Client: The target is a DUF5655 domain-containing protein from Lewinellaceae: MAMWTCPKCQRPFRRAGQWHVCSEKTIDEIFAGKPDQVVMAFDDVLVATAEWEPNLITPARHAVMFTNKRAWMVDRPMSKLLELSFFTGELLHSPVLHRSAPDHMGQKKFRHSIRLSGPGELSPEAVALMRKGYDYGNR

The starting binder is a nanobody: QLQLVESGGGLVQAGGSMRLSCAASGSIDLYTMGWHRQAPGKQRELVAAIFLKVTKYDDSVKGRFTISRDNTKNTVYLQMNSLKVEDTAVYYCARPLSVRYNSVYWGQGTQVTVSS

Folding the sequences together gives this model.
């Protein structure tokens, strides 16, 4: 049960004043003007993560945020693809990754991306890597 | 438990219009919502579905029916125009279960009867 509703964006959070990207955009508005294939790729992500709890899904300015103890994934719809970004404590190596690199100097946090051009592209390997990001966020 | 309550059905003459509503007890914005129908002696069939901006329609209703939703009211609508006798059926609102998409929450249905 949500303990606090942000007075600006009206979204529920567990703690009063909890940090978040405070956006009045809806998820519908973030996907407005995007190809149907990109929208349906996002549906694949929702299905793949449906049983992962906690997992709060909220809109940001141009992306959708996935949050457990931390923001563990950001999904950004683009003109032809959906880009998933998530974090771990180590570099990952896989052909499903578009990118895997240090997030900033210090190298304690690595940012990884997966790009989907439509439904059916989210492989079990991609989901397994996303799960590493989920677990890293929930540490 | 998510609950879905349909309303808006009734008797209408062929060529007429009708708007169905489906009020959900919880959030619907991240789920594929659907309208299905079942005519007497027939299998339940998908009529229309909506996820975010994406809509899908059975060929028999394209151009006549419009699915829409209002996430602030957790409500899905089916605007039915140019109704035909063969549209007579019980109409059900549906949302997939989050786990497998092979199971759905169903409303109790609303009867639509189109007379000639």
């Amino acid at each position: 049960m949500a303990m606090w509703t942000c007075p600006k964006c009206q979204r529920p959070f567990r703690r009063a004043g909890q940090w978040h990207v405070c956006s009045e955009k809806t998820i519908d508005e973030i996907f407005a003007g995007k190809p149907d294939q990109v929208v349906m790729a996002f549906d694949d992500v929702l299905v793949a993560t449906a049983e992962w709890e906690p997992n709060l899904i909220t809109p940001a300015r141009h992306a959708v945020m996935f949050t457990n103890k931390r923001a563990w994934m950001v999904d950004r719809p683009m003109s032809k693809l959906l880009e998933l970004s998530f974090f771990t404590g180590e570099l990952l190596h896989s052909p499903v990754l578009h990118r895997s690199a240090p997030d900033h100097m210090g190298q304690k946090k690595f940012r990884h991306s997966i790009r989907l051009s439509g439904p059916g592209e989210l492989s079990p390997e991609a989901v397994a890597l996303m799960r590493k990001g989920y677990d890293y966020g929930n540490r | 438990q998510l609950q879905l309550v349909e309303s808006g059905g009734g008797l209408v003459q062929a060529g007429g219009s009708m708007r169905l509503s489906c009020a959900a007890s919880g959030s619907i914005d991240l789920y594929t919502m659907g309208w299905h129908r079942q005519a007497p002696g027939k299998q339940r069939e998908l009529v229309a579905a909506i996820f975010l901006k994406v809509t899908k329609y059975d060929d028999s209703v394209k151009g006549r029916f419009t699915i829409s939703r209002d996430n602030t009211k957790n409500t899905v609508y089916l605007q039915m125009n140019s109704l035909k006798v063969e549209d007579t059926a019980v109409y059900y609102c549906a949302r997939p279960l989050s786990v497998r998409y092979n199971s759905v929450y169903w409303g109790q249905g609303t009867q639509v009867t189109v007379s000639s």

How does it sit?

Consultant: Every structure and binding effect here is computed, not measured. Numbering is sequential along each chain, with no antibody scheme.

In the binder's CDR2, Phe51 lies against target Val39, Met40, Phe42, Asp43 and Leu46, and Leu52 against Ile27, Asp28, Phe31, Val39 and Phe42, all in helices. Binder Lys53 and Val54 meet the target around Asp36, while CDR1's Leu30 covers a hydrophobic patch. Framework Arg69 and Asn71 form a salt bridge and a hydrogen bond with target Asp28.

Client: Binder Thr32 grazes target Asp43. Is the predicted effect of Thr32 to Asp on affinity positive, negative, or null?

Consultant: Negative, so the starting design remains the current lead. The change puts a negative charge near Asp43, and repulsion is the likely cost.

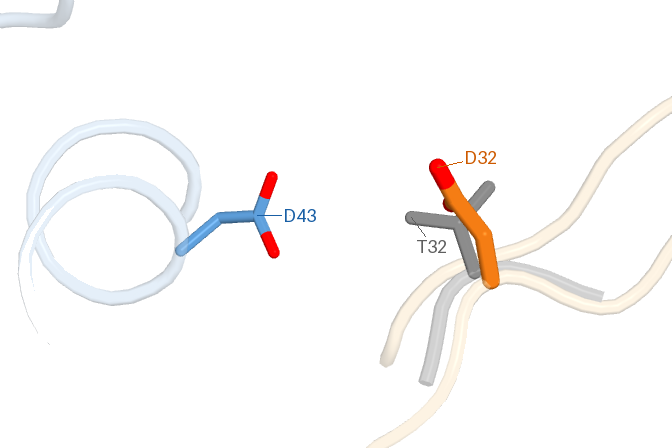
Thr32 to Asp beside target Asp43, with the old side chain gray, the new one orange and target residues blue. Here and below, any dashes link polar atoms that lie close in one sampled model; a bond that most other predictions lack is treated as absent in the text.

Client: Ser98, in CDR3, has no lasting target contact. Does Ser98 to Gly weaken or strengthen predicted binding?

Consultant: Neither; it's about steady, and Ser98 stays. Glycine only brushes target Val47, so little seems gained or lost.

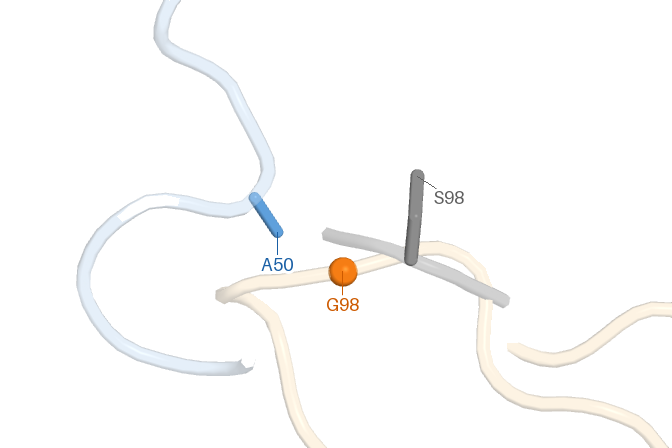
Ser98 to Gly, with target Ala50.

Client: Phe51 and Leu52 rest on the target's helices, while CDR3's Tyr101 has no consistent partner. With Phe51 to Tyr, Leu52 to Val and Tyr101 to Leu, does the binder retain less predicted affinity than the current lead?

Consultant: Yes, far less, and it cannot be placed reliably. An added hydroxyl and a shorter side chain may spoil the hydrophobic fit, though this round cannot separate the changes.

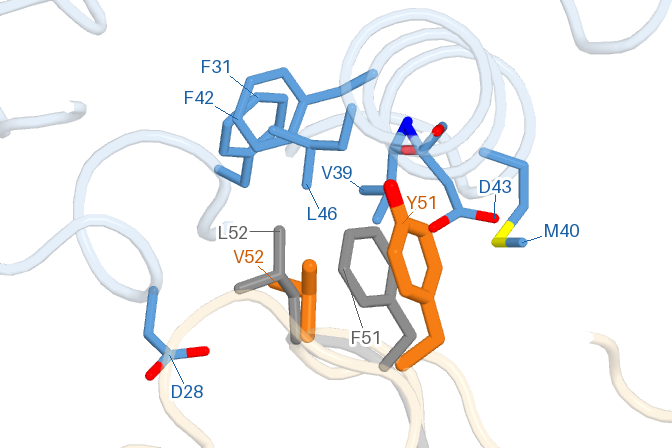
Phe51 to Tyr and Leu52 to Val on the earlier pose, with target Phe31, Val39, Phe42 and Leu46.

Client: Quick check on Asn102 to Lys, at a CDR3 position not engaging the target: predicted gain, loss, or wash?

Consultant: A wash, so it isn't kept. Lysine leans on target Glu51 and forms a salt bridge, which perhaps only repays the cost of shedding water.

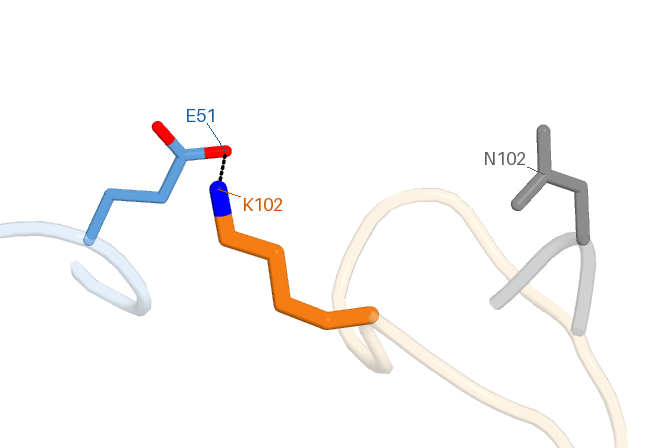
Asn102 to Lys on the new pose, with target Glu51.

Client: Binder Lys53 pairs with target Asp36, hydrogen-bonds to Lys34's backbone and touches Val39; binder Thr32 skims Asp43. What is the expected effect on affinity of Thr32 to Asp with Lys53 to Gly?

Consultant: Strongly negative, with no dependable pose. Asp32 alone costs less, which suggests that losing lysine's contacts, or loosening the loop with glycine, adds harm.

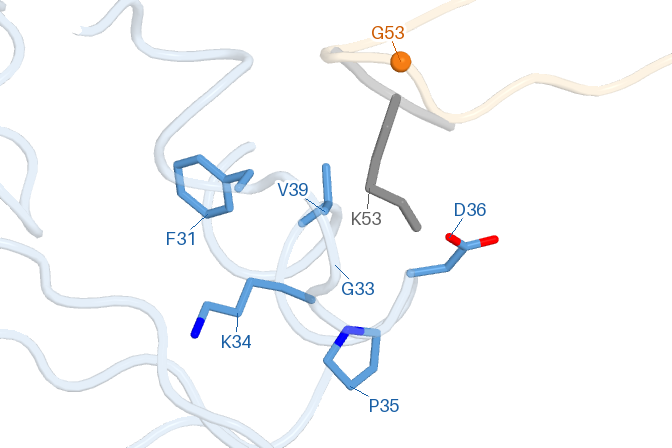
Lys53 to Gly on the earlier pose, with target Lys34, Asp36 and Val39.

Client: Binder Leu30 nestles against target Ile27, Leu46 and Ile57, Thr32 is marginal, and Tyr101 has no regular contact. Do Leu30 to Phe, Thr32 to Ala and Tyr101 to Trp weaken or strengthen modelled binding?

Consultant: They weaken it greatly, leaving the placement uncertain. Phenylalanine may crowd leucine's patch, but either other change could contribute.

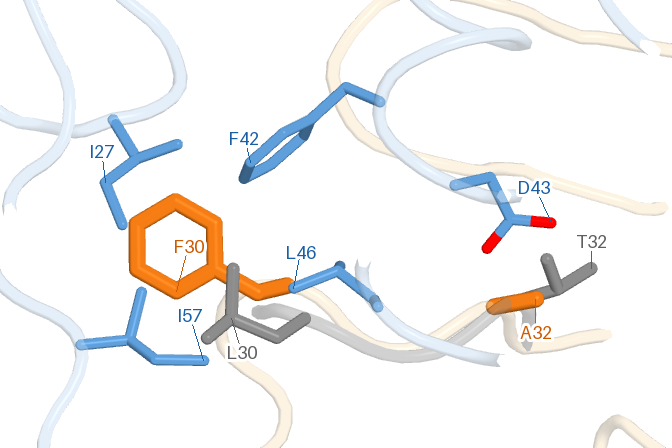
Leu30 to Phe and Thr32 to Ala on the earlier pose, with target Ile27, Asp43, Leu46 and Ile57.

Client: Take Thr32 to Asn, at that light contact with target Asp43. Does the variant retain less predicted affinity?

Consultant: No, it holds more and becomes the current lead. Asn32 lightly touches target Met40 and Asp43. A neutral amide plausibly suits the neighboring acid, though such faint contacts explain little.

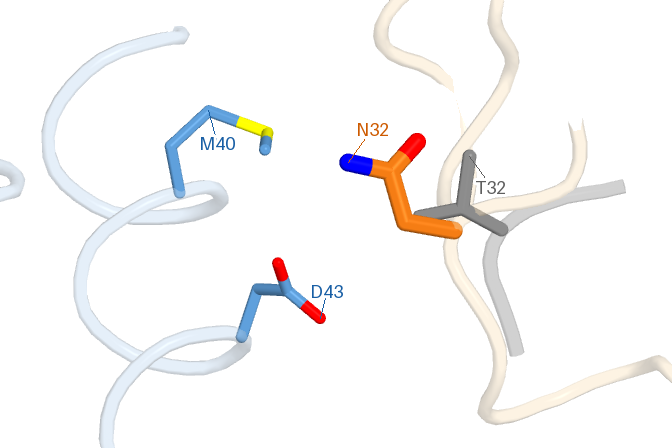
Thr32 to Asn, with target Met40 and Asp43.

Client: Binder Ser98 now touches target Ala50 and hydrogen-bonds to Glu51, while Leu30 and Leu52 keep their hydrophobic patches. Leu30 to Glu, Leu52 to His and Ser98 to Met: computed gain, loss, or wash?

Consultant: A large loss, without a trustworthy pose. Putting charged or polar groups on both patches is a likely cause, although serine's hydrogen bond goes too.

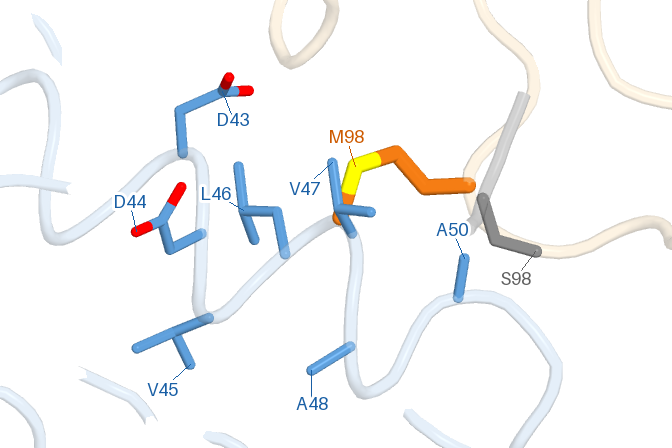
Ser98 to Met on the earlier pose, with target Asp44, Val47 and Ala50.

Client: Binder Pro96 has no stable contact, and Ser98 still meets target Ala50 and Glu51. Is Pro96 to Leu with Ser98 to Gly positive, negative, or null for predicted affinity?

Consultant: Positive, and both carry forward. Leu96 finds no steady partner, and Gly98 only skims target Asp44 and Val47. However, binder Asn32, Leu97 and Val99 settle against target Asp43, Val47 and Pro119 respectively, while Arg69 loses its salt bridge. CDR3 probably rearranges, and neither change can take sole credit.

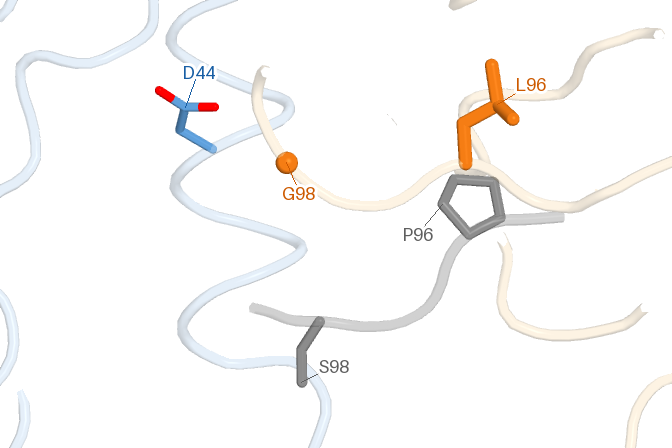
Pro96 to Leu and Ser98 to Gly on the new pose, with target Asp44.

Client: Binder Leu52 still contacts the patch around target Phe31 and Phe42, while Lys53 now only brushes residues such as Lys34 and Val39. Do Leu52 to His and Lys53 to Tyr weaken or strengthen expected binding?

Consultant: They weaken it sharply. His52 hydrogen-bonds to target Asp28 but loses both phenylalanines, and Tyr53 bonds to the backbone of target Phe31 and Lys34. The new hydrogen bonds apparently cannot replace leucine's packing.

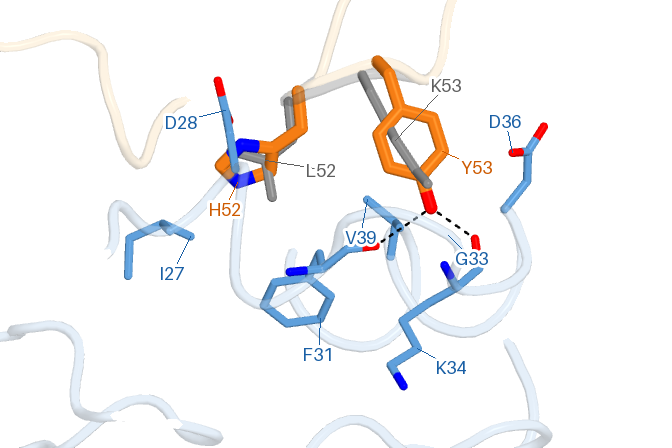
Leu52 to His and Lys53 to Tyr, with target Asp28, Phe31, Lys34 and Val39.

Client: Binder Asn32 hydrogen-bonds to target Asp43, Val99 rests on target Pro119, and Tyr101 grazes target Met40. With Asn32 to Asp, Val99 to Leu and Tyr101 to Gly, is less predicted affinity retained?

Consultant: No, more, making this the current lead. Leu99 lies against Met40 and makes a backbone hydrogen bond to Asp43. Binder Arg69 and Asn71 regain target Asp28, and Lys53 closes on Val39, though Phe51 leaves Met40. Asp32 again faces Asp43's like charge, so the other changes may be outweighing a penalty.

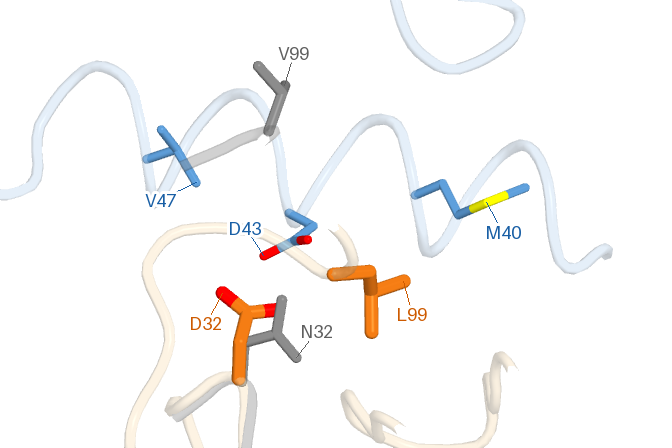
Val99 to Leu and Asn32 to Asp on the new pose, with target Met40, Asp43 and Val47.

Client: Binder Phe51 and Leu52 share target Val39 and Phe42, and Gly98 just reaches Asp43 and Val47. Phe51 to Ile, Leu52 to Lys and Gly98 to Asn: predicted gain, loss, or wash?

Consultant: A large loss, in a different pose. Asn98 hydrogen-bonds to Asp43, but Ile51 has no firm contact, and Lys52 lands near the target's positive Arg11. Disrupting the hydrophobic pair probably unseats the binder.

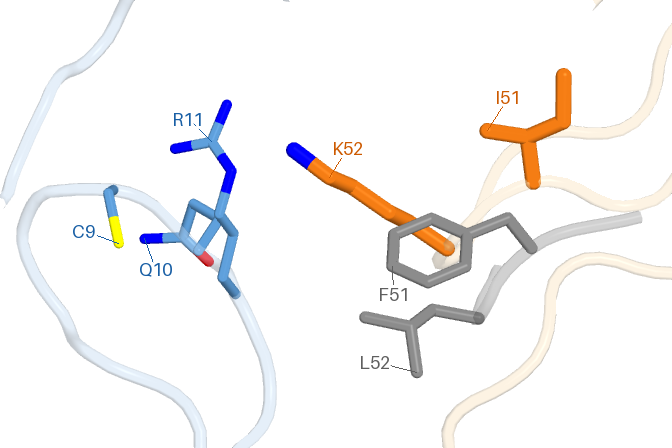
Leu52 to Lys and Phe51 to Ile on the new pose, with target Cys9, Gln10 and Arg11.

Client: Binder Leu97 sits against target Val47. Is Leu97 to Tyr positive, negative, or null for modelled affinity?

Consultant: Negative, so leucine stays. Tyrosine scarcely meets Val47, suggesting that its larger ring fits less snugly.

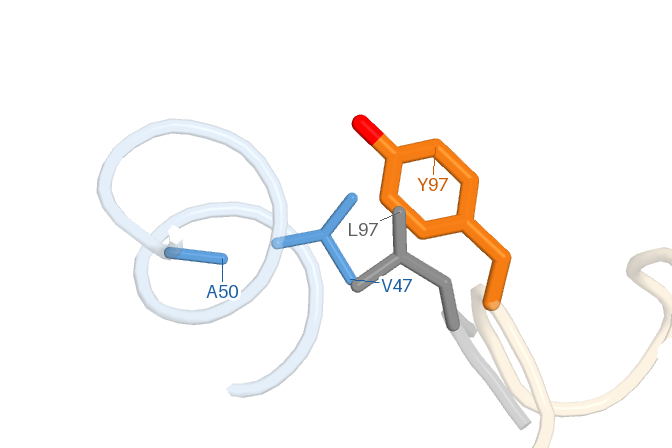
Leu97 to Tyr, with target Val47 and Ala50.

Client: Does Leu30 to Val, where leucine covers target Ile27, Leu46 and Ile57, weaken or strengthen predicted binding?

Consultant: Neither appreciably, and Leu30 stays. Valine reaches the same residues more faintly, and binder Leu99 loses its packing with target Met40. The patch seems to tolerate a smaller aliphatic group.

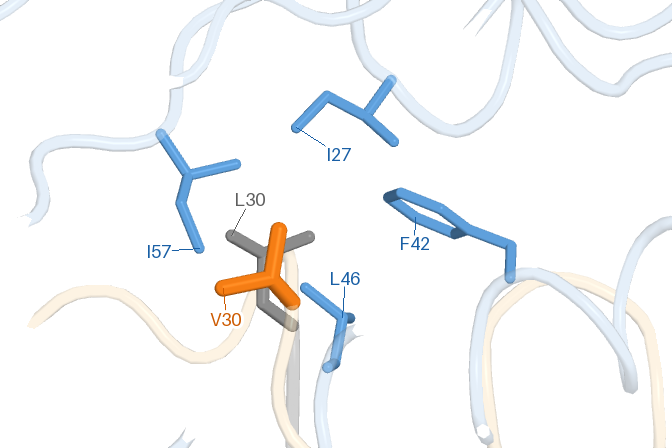
Leu30 to Val, with target Ile27, Phe42, Leu46 and Ile57.

Client: Binder Phe51 lies along the helix around target Phe42, Lys53 bonds to target Lys34 and Asp36, and Leu97 meets target Val47. Do Phe51 to Asn, Lys53 to Arg and Leu97 to Thr leave less expected affinity?

Consultant: Yes, far less, and no convincing pose emerges. Arginine preserves the charge, so lost hydrophobic surface is the likelier cause, though no change is isolated.

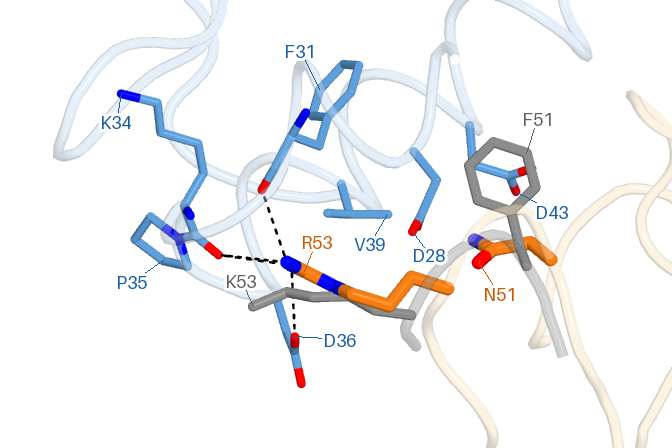
Lys53 to Arg and Phe51 to Asn on the earlier pose, with target Lys34, Asp36, Val39 and Asp43.

Client: Which design comes out best overall?

Consultant: The one carrying Thr32 to Asp, Pro96 to Leu, Ser98 to Gly, Val99 to Leu and Tyr101 to Gly: QLQLVESGGGLVQAGGSMRLSCAASGSIDLYDMGWHRQAPGKQRELVAAIFLKVTKYDDSVKGRFTISRDNTKNTVYLQMNSLKVEDTAVYYCARLLGLRGNSVYWGQGTQVTVSS

It is predicted to bind far better than the start, with a confidently modelled interface.

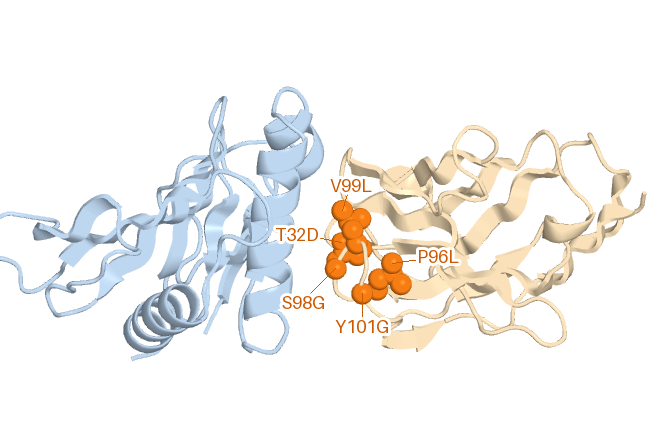
The final complex, with the target pale blue, the binder pale orange and side chains that differ from the start as orange spheres.

Client: What does this target want from a binder?

Consultant: The predictions favor hydrophobic cover for its helices: binder Phe51 and Leu52 around target Val39 and Phe42, Val54 alongside, and leucine or valine at position 30. In CDR3, they favor Leu97 on target Val47 and, alongside the other loop changes, Leu99 on target Met40. Around that core, binder Lys53 complements target Asp36, while Arg69 and Asn71 meet target Asp28.

They disfavor tyrosine at 97 and polar or charged replacements at 30, 51 and 52, although those three are judged only from combined changes. At 32, neutral asparagine fares better as a single change than aspartate, even though the best design carries the acid. Extra hydrogen bonds or salt bridges are no assurance of a predicted gain, especially when they cost hydrophobic packing.